A helical minibinder against a NatK C-terminal domain

The surface covered by this binder was a stretch of β-strands and their adjoining loops, with hydrophobic side chains near the middle and charged ones around the rim. It belonged to a sensor histidine kinase NatK C-terminal domain-containing protein from Erysipelotrichales. All structures and binding outcomes here were computed rather than measured.

Target sequence: MFEYFLVFEKEESLNLELQPLSDLLNYIRENIEFMQQDDMNITYTLEDEHYQIACNIEMLQRAMDNLFSNMHKYADHSATAIVHGICEGNQYQLYMSNQICIDDEKVESNRIGLKSVEKIIMMHNGTVNIDVKGNTFTVVLELPLVIAE

Starting minibinder, 80 residues: MTAIQKLRAEYRLEYGRVARAAILLVIAANDLYGVLRKSKHFSKKEKREAAEVVEDAAKDLQKAIKGFKKFVKKAKRVLA

A model of the two together, with the target as the first chain:
């Protein structure tokens, strides 16, 4: 039942501390740069305001690893992938999309591969929305921001 | 709440709406390109639907820009 969940990431292991948004964004950038070095074409921007996120940074880093490795595995590398992060209100929104090979099994495998990401983000009071339309697989991830004073 | 604090909050809201709409337009446009590039794998209806998503995203961006322009006018009056 839980073979696709991070069962060991239960509520009792969650230790939320305020971390700079920029630390998470730097980690995301490292993932993107790794994929670009492996010949994936990615257009990206990551808006960085001086906000904080209440998080377990190591869990979020694992979620980002899974999110980007999943994109790398399932994207049509002949097309451009898109990654845009914005601060909107009190939320950070990460929009990710890639072109897909027309292959329902790969689309379903991609959805399954994101289950651990969904669990981690939900544990951080965020949301993940997955949408497949046309030739595009889109993930929109949201995380609450804390305004630093 | 001071006038500047209110402006800052309104800015974040209106800017966020523009930024989100712009991102969604770029994603929709990239999708339309992908659908056209692989045209034989998509029906005429599916190609039309991809184009309609672009049109709708463009309309949403236009609405967001209009709201941002109204905010800018308000801000100029407050800061005068």
């Amino acid at each position: 039942m839980f073979e696709y969940f991070l069962v060991f990431e239960k509520e009792e292991s969650l230790n939320l501390e305020l971390q700079p948004l920029s630390d998470l964004l730097n980690y995301i950038r490292e993932n993107i740069e790794f994929m670009q070095q492996d010949d994936m074409n990615i257009t990206y921007t990551l808006e960085d305001e001086h906000y904080q996120i209440a998080c377990n940074i190591e869990m979020l880093q694992r979620a980002m690893d899974n999110l980007f490795s999943n994109m790398h595995k399932y994207a049509d590398h002949s097309a451009t992938a898109i990654v845009h992060g914005i601060c909107e209100g009190n939320q950070y929104q990460l929009y990710m999309s890639n072109q897909i090979c027309i292959d329902d099994e790969k689309v379903e495998s991609n959805r399954i591969g994101l289950k651990s990401v969904e669990k981690i983000i939900m544990m951080h009071n965020g949301t993940v929305n997955i949408d497949v339309k046309g030739n595009t697989f889109t993930v929109v991830l949201e995380l609450p921001l804390v305004i630093a004073e | 709440m001071t006038a500047i604090q209110k402006l800052r909050a309104e800015y974040r809201l209106e800017y966020g709406r523009v930024a989100r709409a712009a991102i969604l337009l770029v994603i929709a446009a990239n999708d339309l390109y992908g659908v056209l590039r692989k045209s034989k794998h998509f029906s005429k209806k599916e190609k039309r639907e991809a184009a309609e998503v672009v049109e709708d995203a463009a309309k949403d961006l236009q609405k967001a820009i209009k709201g941002f322009k109204k905010f800018v006018k308000k801000a100029k009056r407050v800061l005068a």

The binder laid its first helix across the strands. Its Ile23, Leu24 and Ile27 rested on a patch formed by target Ile82, His84, Ile86, Tyr95 and Ser97, flanked by salt bridges and hydrogen bonds. Each candidate was made by mutating the best design so far, and mutations were carried forward only where stated.

Relative to the starting design, p.Gly16Glu made a far poorer predicted binder. Binder Gly16, in the first helix, had only grazed target Ile86 and Glu88. The variant could not be placed confidently, but a glutamate may have crowded this spot or repelled Glu88.

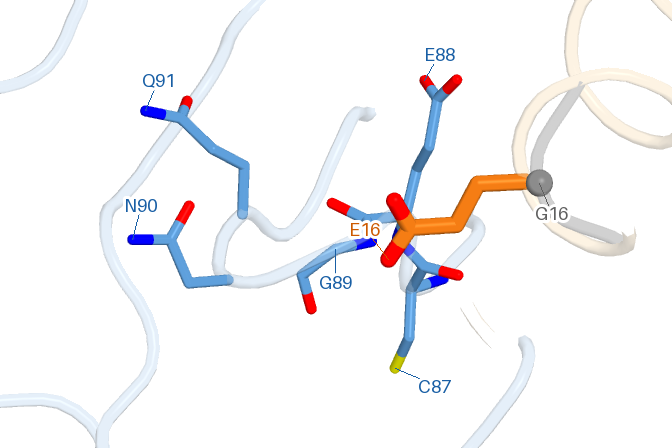
Close-up of p.Gly16Glu laid onto the earlier pose, with the old residue gray, the new one orange, and target residues including Cys87, Glu88 and Gly89 blue. These views use one predicted model apiece and draw its polar contacts as dashes; the text goes by what most predictions agree on, which may be fewer bonds.

The predicted effect of p.Val53Arg was strongly favorable for binding. In the binder's second helix, Val53 had made no consistent contact, whereas arginine reached target Lys133. Both are positively charged, so the benefit plausibly came from their long side chains lying together. This became the best design so far.

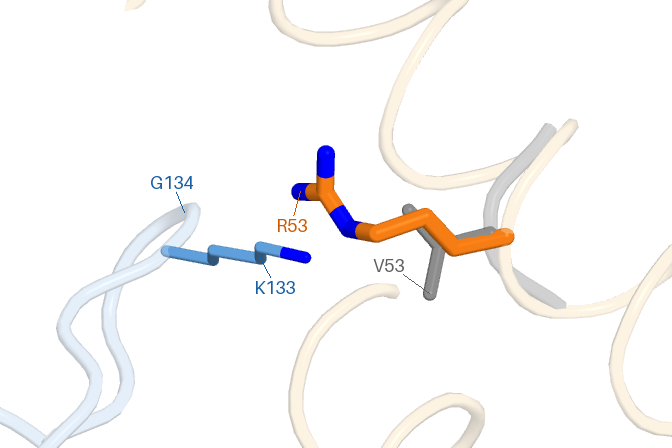
Close-up of p.Val53Arg with target Lys133 and Gly134.

The p.Asn30His variant, set against that design, was a much weaker binder in the model. Asn30, in the first helix, had hydrogen-bonded to the backbone of target Thr80 while touching Ile82. Histidine still met both and bonded to target Gln99, but the Thr80 bond disappeared, as did the contact of binder Ile27 with Ile82. The ring probably could not reproduce the small amide's geometry.

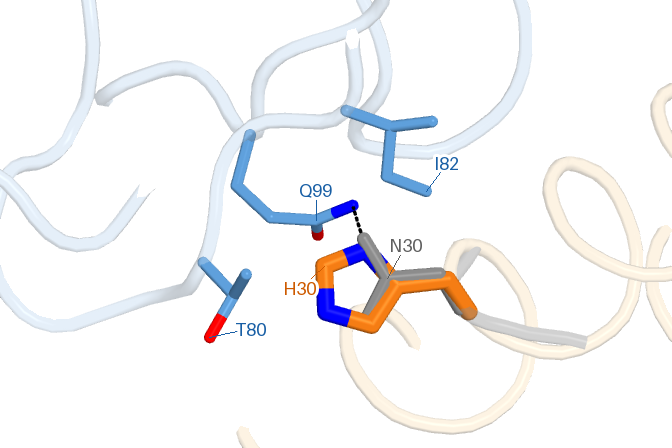
Close-up of p.Asn30His with target Thr80, Ile82 and Gln99.

Next came p.His41Phe, which left predicted binding about the same. At the end of the binder's first helix, either ring leaned against target Ile102, suggesting that histidine's polar atoms mattered little. His41 was retained.

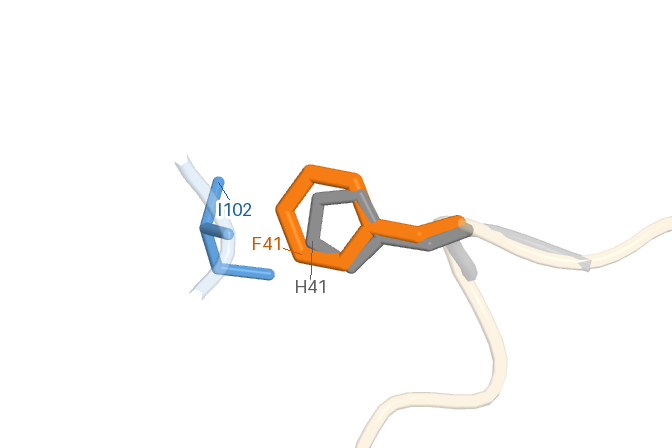
Close-up of p.His41Phe with target Ile102.

Together, p.Val26Glu and p.Tyr33Lys rendered the modelled binder far less sticky toward the target. In the first helix, Val26 had brushed target Ile82, and Tyr33 had lacked a regular partner. No reliable pose emerged, so the contacts could not explain the loss or assign it to either mutation.

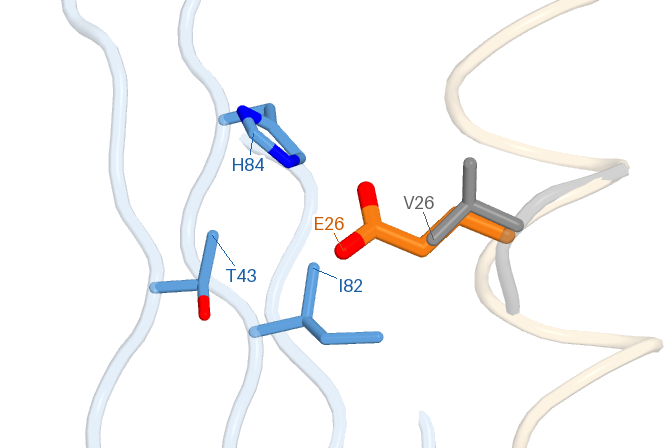
Close-up of p.Val26Glu laid onto the earlier pose, with target Thr43, Ile82 and His84.

With p.Tyr15Lys and p.Ala19Gly, the design was expected to bind better. Early in the first helix, Lys15 replaced tyrosine's hydrogen bond and packing against target Glu47 with a salt bridge, while Gly19 gave up most of alanine's contact with target Ile86. Binder Arg12 gained a backbone hydrogen bond to target Gly89 and contact with Ile147, although binder Arg20 and Ile27 lost packing against target Glu88 and Ile82, respectively. Charge pairing was a plausible benefit, but neither mutation was tried alone. Both were carried forward.

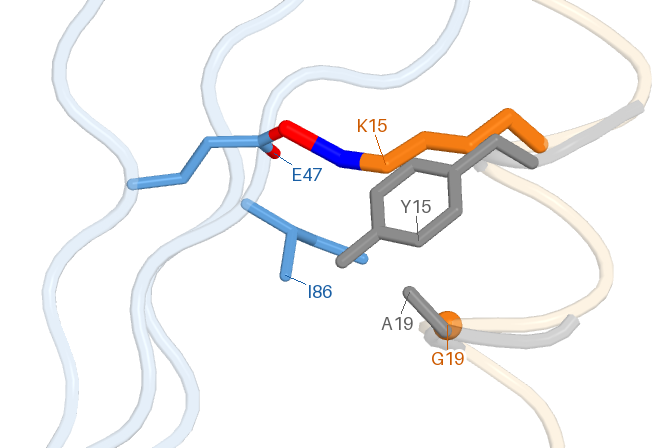
Close-up of p.Tyr15Lys and p.Ala19Gly with target Glu47 and Ile86.

Relative to this updated design, p.Val26Glu alone made a better predicted binder and was kept. Where valine had scarcely reached target Ile82, the longer glutamate lay against it and hydrogen-bonded to target His84, apparently outweighing a lost backbone hydrogen bond between binder Asn30 and target Gln99. This cast suspicion on p.Tyr33Lys in the earlier pairing, though the surrounding sequence had also changed.

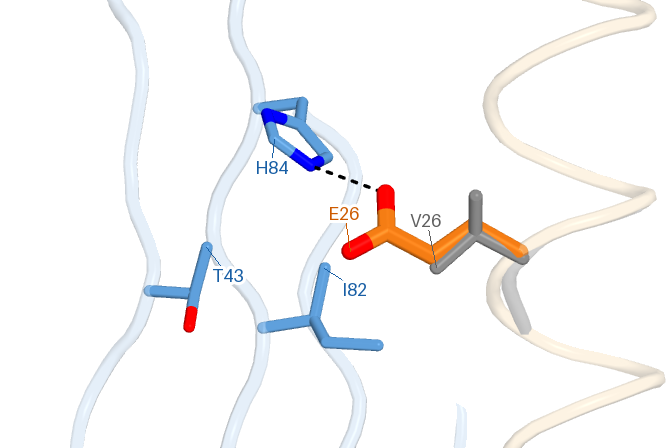
Close-up of p.Val26Glu with target Thr43, Ile82 and His84.

For p.Ile23Leu with p.Glu26Asn, the computed effect was strongly unfavorable. Midway along the first helix, leucine kept contact with target His84 and Tyr95 but lost Ile86. Asparagine lost the hydrogen bond to His84 and most of the contact with target Ile82. Altered branching, shorter reach or both could have been responsible.

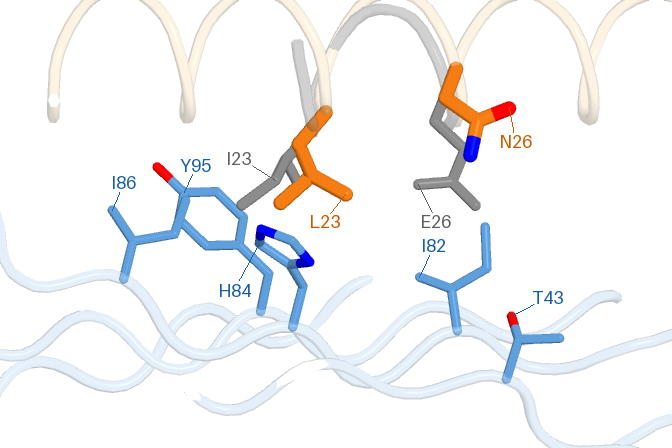
Close-up of p.Ile23Leu and p.Glu26Asn with target Ile82, His84, Ile86 and Tyr95.

The p.Ile27Gln variant was predicted to be a far weaker binder than the best design so far. Binder Ile27 had sat against target Ile82 and Ser97, at the center of the interface. The variant's placement was uncertain, but a polar amide probably suited this partly hydrophobic spot poorly.

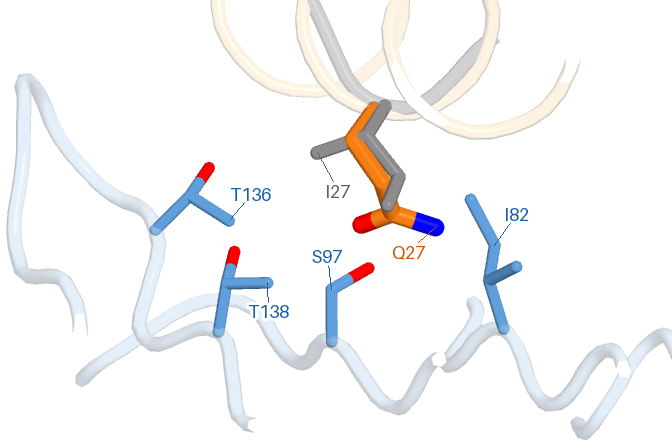
Close-up of p.Ile27Gln laid onto the earlier pose, with target Ile82, Ser97, Thr136 and Thr138.

Another candidate carried p.Asp31Gln, which hurt predicted binding badly. From the first helix, Asp31 had hydrogen-bonded to the backbone of target Asn135 and Thr136 and to the Thr136 side chain. Glutamine touched target Lys133 and Thr136 but made none of those bonds, and contacts shifted elsewhere along the helix. A short carboxylate is well suited to accepting hydrogen bonds from a turn, which may explain the difference.

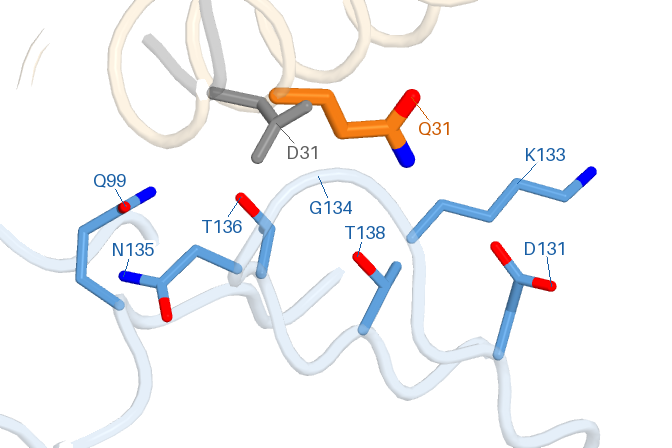
Close-up of p.Asp31Gln with target Lys133, Gly134, Asn135 and Thr136.

In the model, p.Leu32Phe rendered the binder less sticky. Neither side chain at this first-helix position consistently touched the target. However, binder Val35 and Phe42 lost contact with target Gly134, and binder Arg12 lost its backbone bond to target Gly89, while Asn30 regained its bond to target Gln99. The bulkier ring may have acted indirectly by shifting the helix.

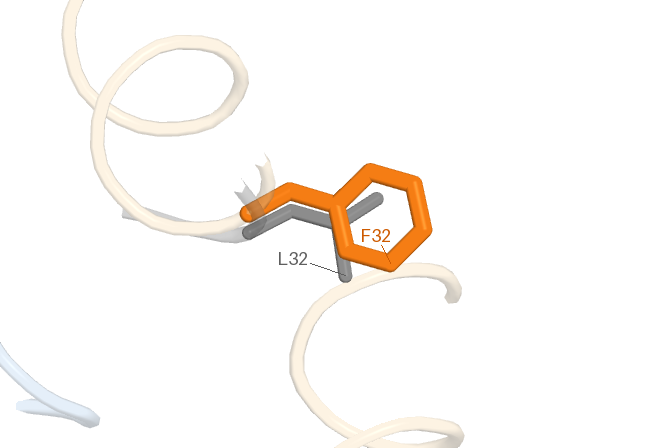
Close-up of p.Leu32Phe, with no target residue near enough to draw.

With p.Arg12Gln and p.Asp31Glu, both in the first helix, the design was expected to bind far worse. Gln12 lost arginine's hold on target Gly89 and Ile147 and only skimmed Glu49, Tyr51 and Cys87. Binder Glu31 kept its charge and touched target Thr136, but lacked aspartate's hydrogen bonds. Neighboring Asn30 also let go of target Thr80 and Ile82. Either mutation could have contributed.

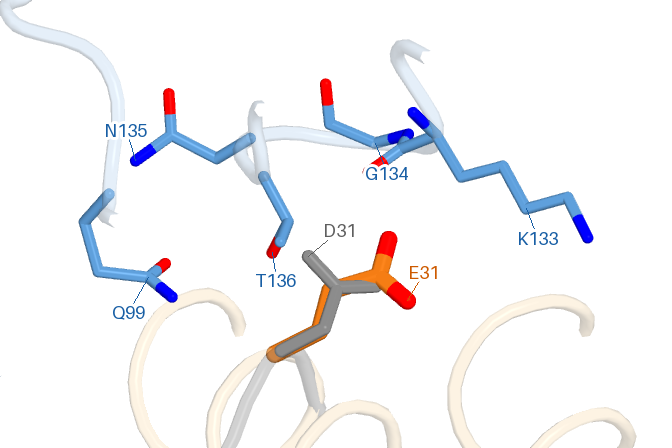
Close-up of p.Asp31Glu with target Gly134, Asn135 and Thr136.

Relative to the best design so far, p.Arg20Ile with p.Lys38Arg made a far poorer predicted binder. In the first helix, Ile20 lay against target Ile86, Glu88 and Tyr95 but could not form arginine's salt bridge to Glu88. Binder Arg38 preserved lysine's links to target Asp76 and the Ile100 backbone. Elsewhere, binder Lys15 gained a salt bridge to target Glu49, while binder Arg12 and Asp31 lost contacts. The missing Glu88 bridge was a plausible cause, but the mutations were not separated.

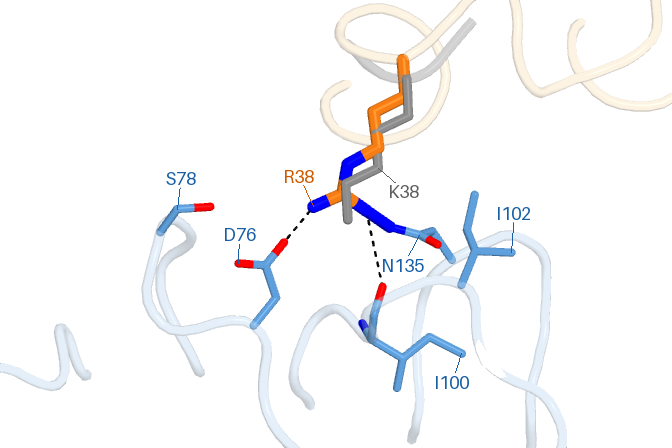
Close-up of p.Lys38Arg with target Asp76, Ile100 and Asn135.

The computed effect of p.His41Ile was strongly unfavorable for binding. Isoleucine lost histidine's contact with target Ile102, and binder Asp31 and Val35 came away from target Gly134. Since phenylalanine had been tolerated here, the position seemed to need a flat ring more than simple hydrophobicity.

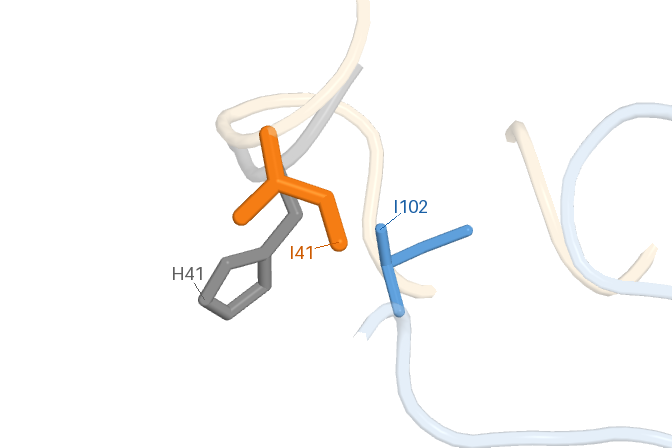
Close-up of p.His41Ile with target Ile102.

The p.Arg17Asn variant, set against the best design so far, was a much weaker predicted binder. Arg17, in the first helix, had made only glancing contact with target Glu88, and the variant had no dependable pose. The contacts did not explain so large a loss, though weaker charge attraction or asparagine's poor fit in helices might have.

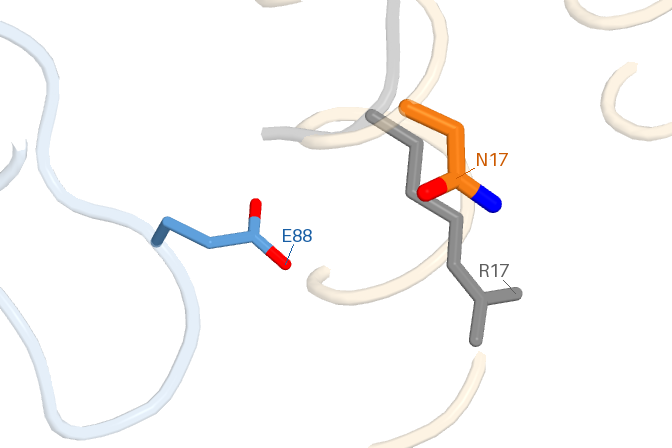
Close-up of p.Arg17Asn laid onto the earlier pose, with target Glu88.

Then came p.Ile27Val, which greatly hurt predicted binding. Binder Ile27 had contacted target Ile82 and Ser97, and with valine the complex could not be modelled confidently. Valine is hydrophobic but one carbon smaller, so this and the glutamine result suggested that both size and chemistry mattered.

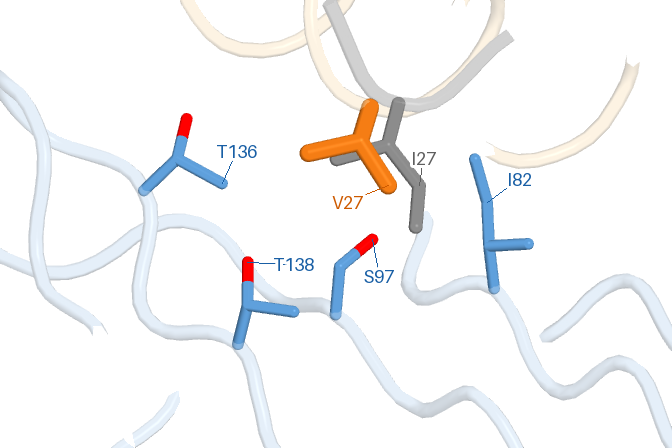
Close-up of p.Ile27Val laid onto the earlier pose, with target Ile82, Ser97, Thr136 and Thr138.

With p.Phe42Asn, the design was expected to bind much worse. In the loop after the binder's first helix, Phe42 had covered target Gly134 and Asn135, whereas asparagine hardly reached Asn135. Binder Val35 also shifted from Gly134 to Asn135. The small amide probably could not replace a broad ring lying over this target loop.

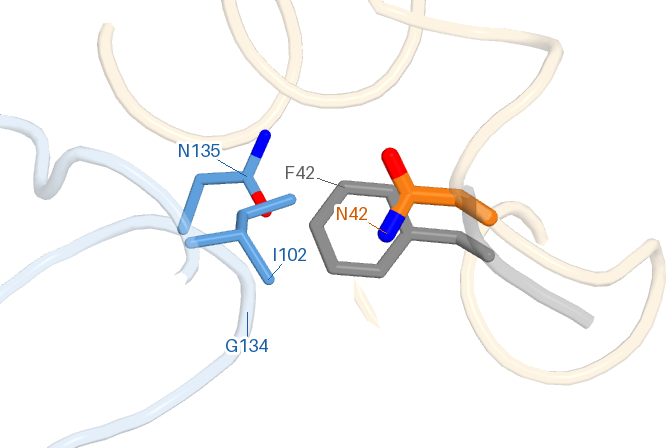
Close-up of p.Phe42Asn with target Ile102, Gly134 and Asn135.

The best design overall carried p.Tyr15Lys, p.Ala19Gly, p.Val26Glu and p.Val53Arg. It was predicted to bind far better than the start, with a confidently modelled interface.

Final sequence: MTAIQKLRAEYRLEKGRVGRAAILLEIAANDLYGVLRKSKHFSKKEKREAAERVEDAAKDLQKAIKGFKKFVKKAKRVLA

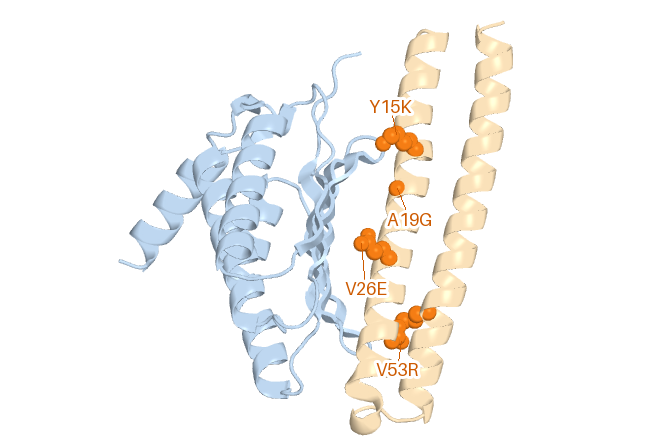
The whole final complex, with the target pale blue, the binder pale orange and side chains that differ from the start as orange spheres.

Against this target, the predictions favored a helix with a closely fitted hydrophobic center: isoleucine at binder position 27, alongside Ile23 and Leu24. Around it they favored polar groups of particular lengths, with binder Glu26 reaching target His84, Asn30 meeting the target's Thr80 backbone, and Asp31 holding target Asn135 and Thr136. Rings suited binder positions 41 and 42, over target Ile102 and Gly134, and a long arginine suited position 53. Positive residues at binder positions 15, 17 and 20 lay near target Glu47 or Glu88, although the evidence for 15 and 20, as for Arg12 and Ile23, came only from paired mutations. The predictions argued against glutamate at binder position 16, asparagine at 17, a smaller or polar residue at 27, larger side chains at 30 to 32, and removing the ring at 41 or 42.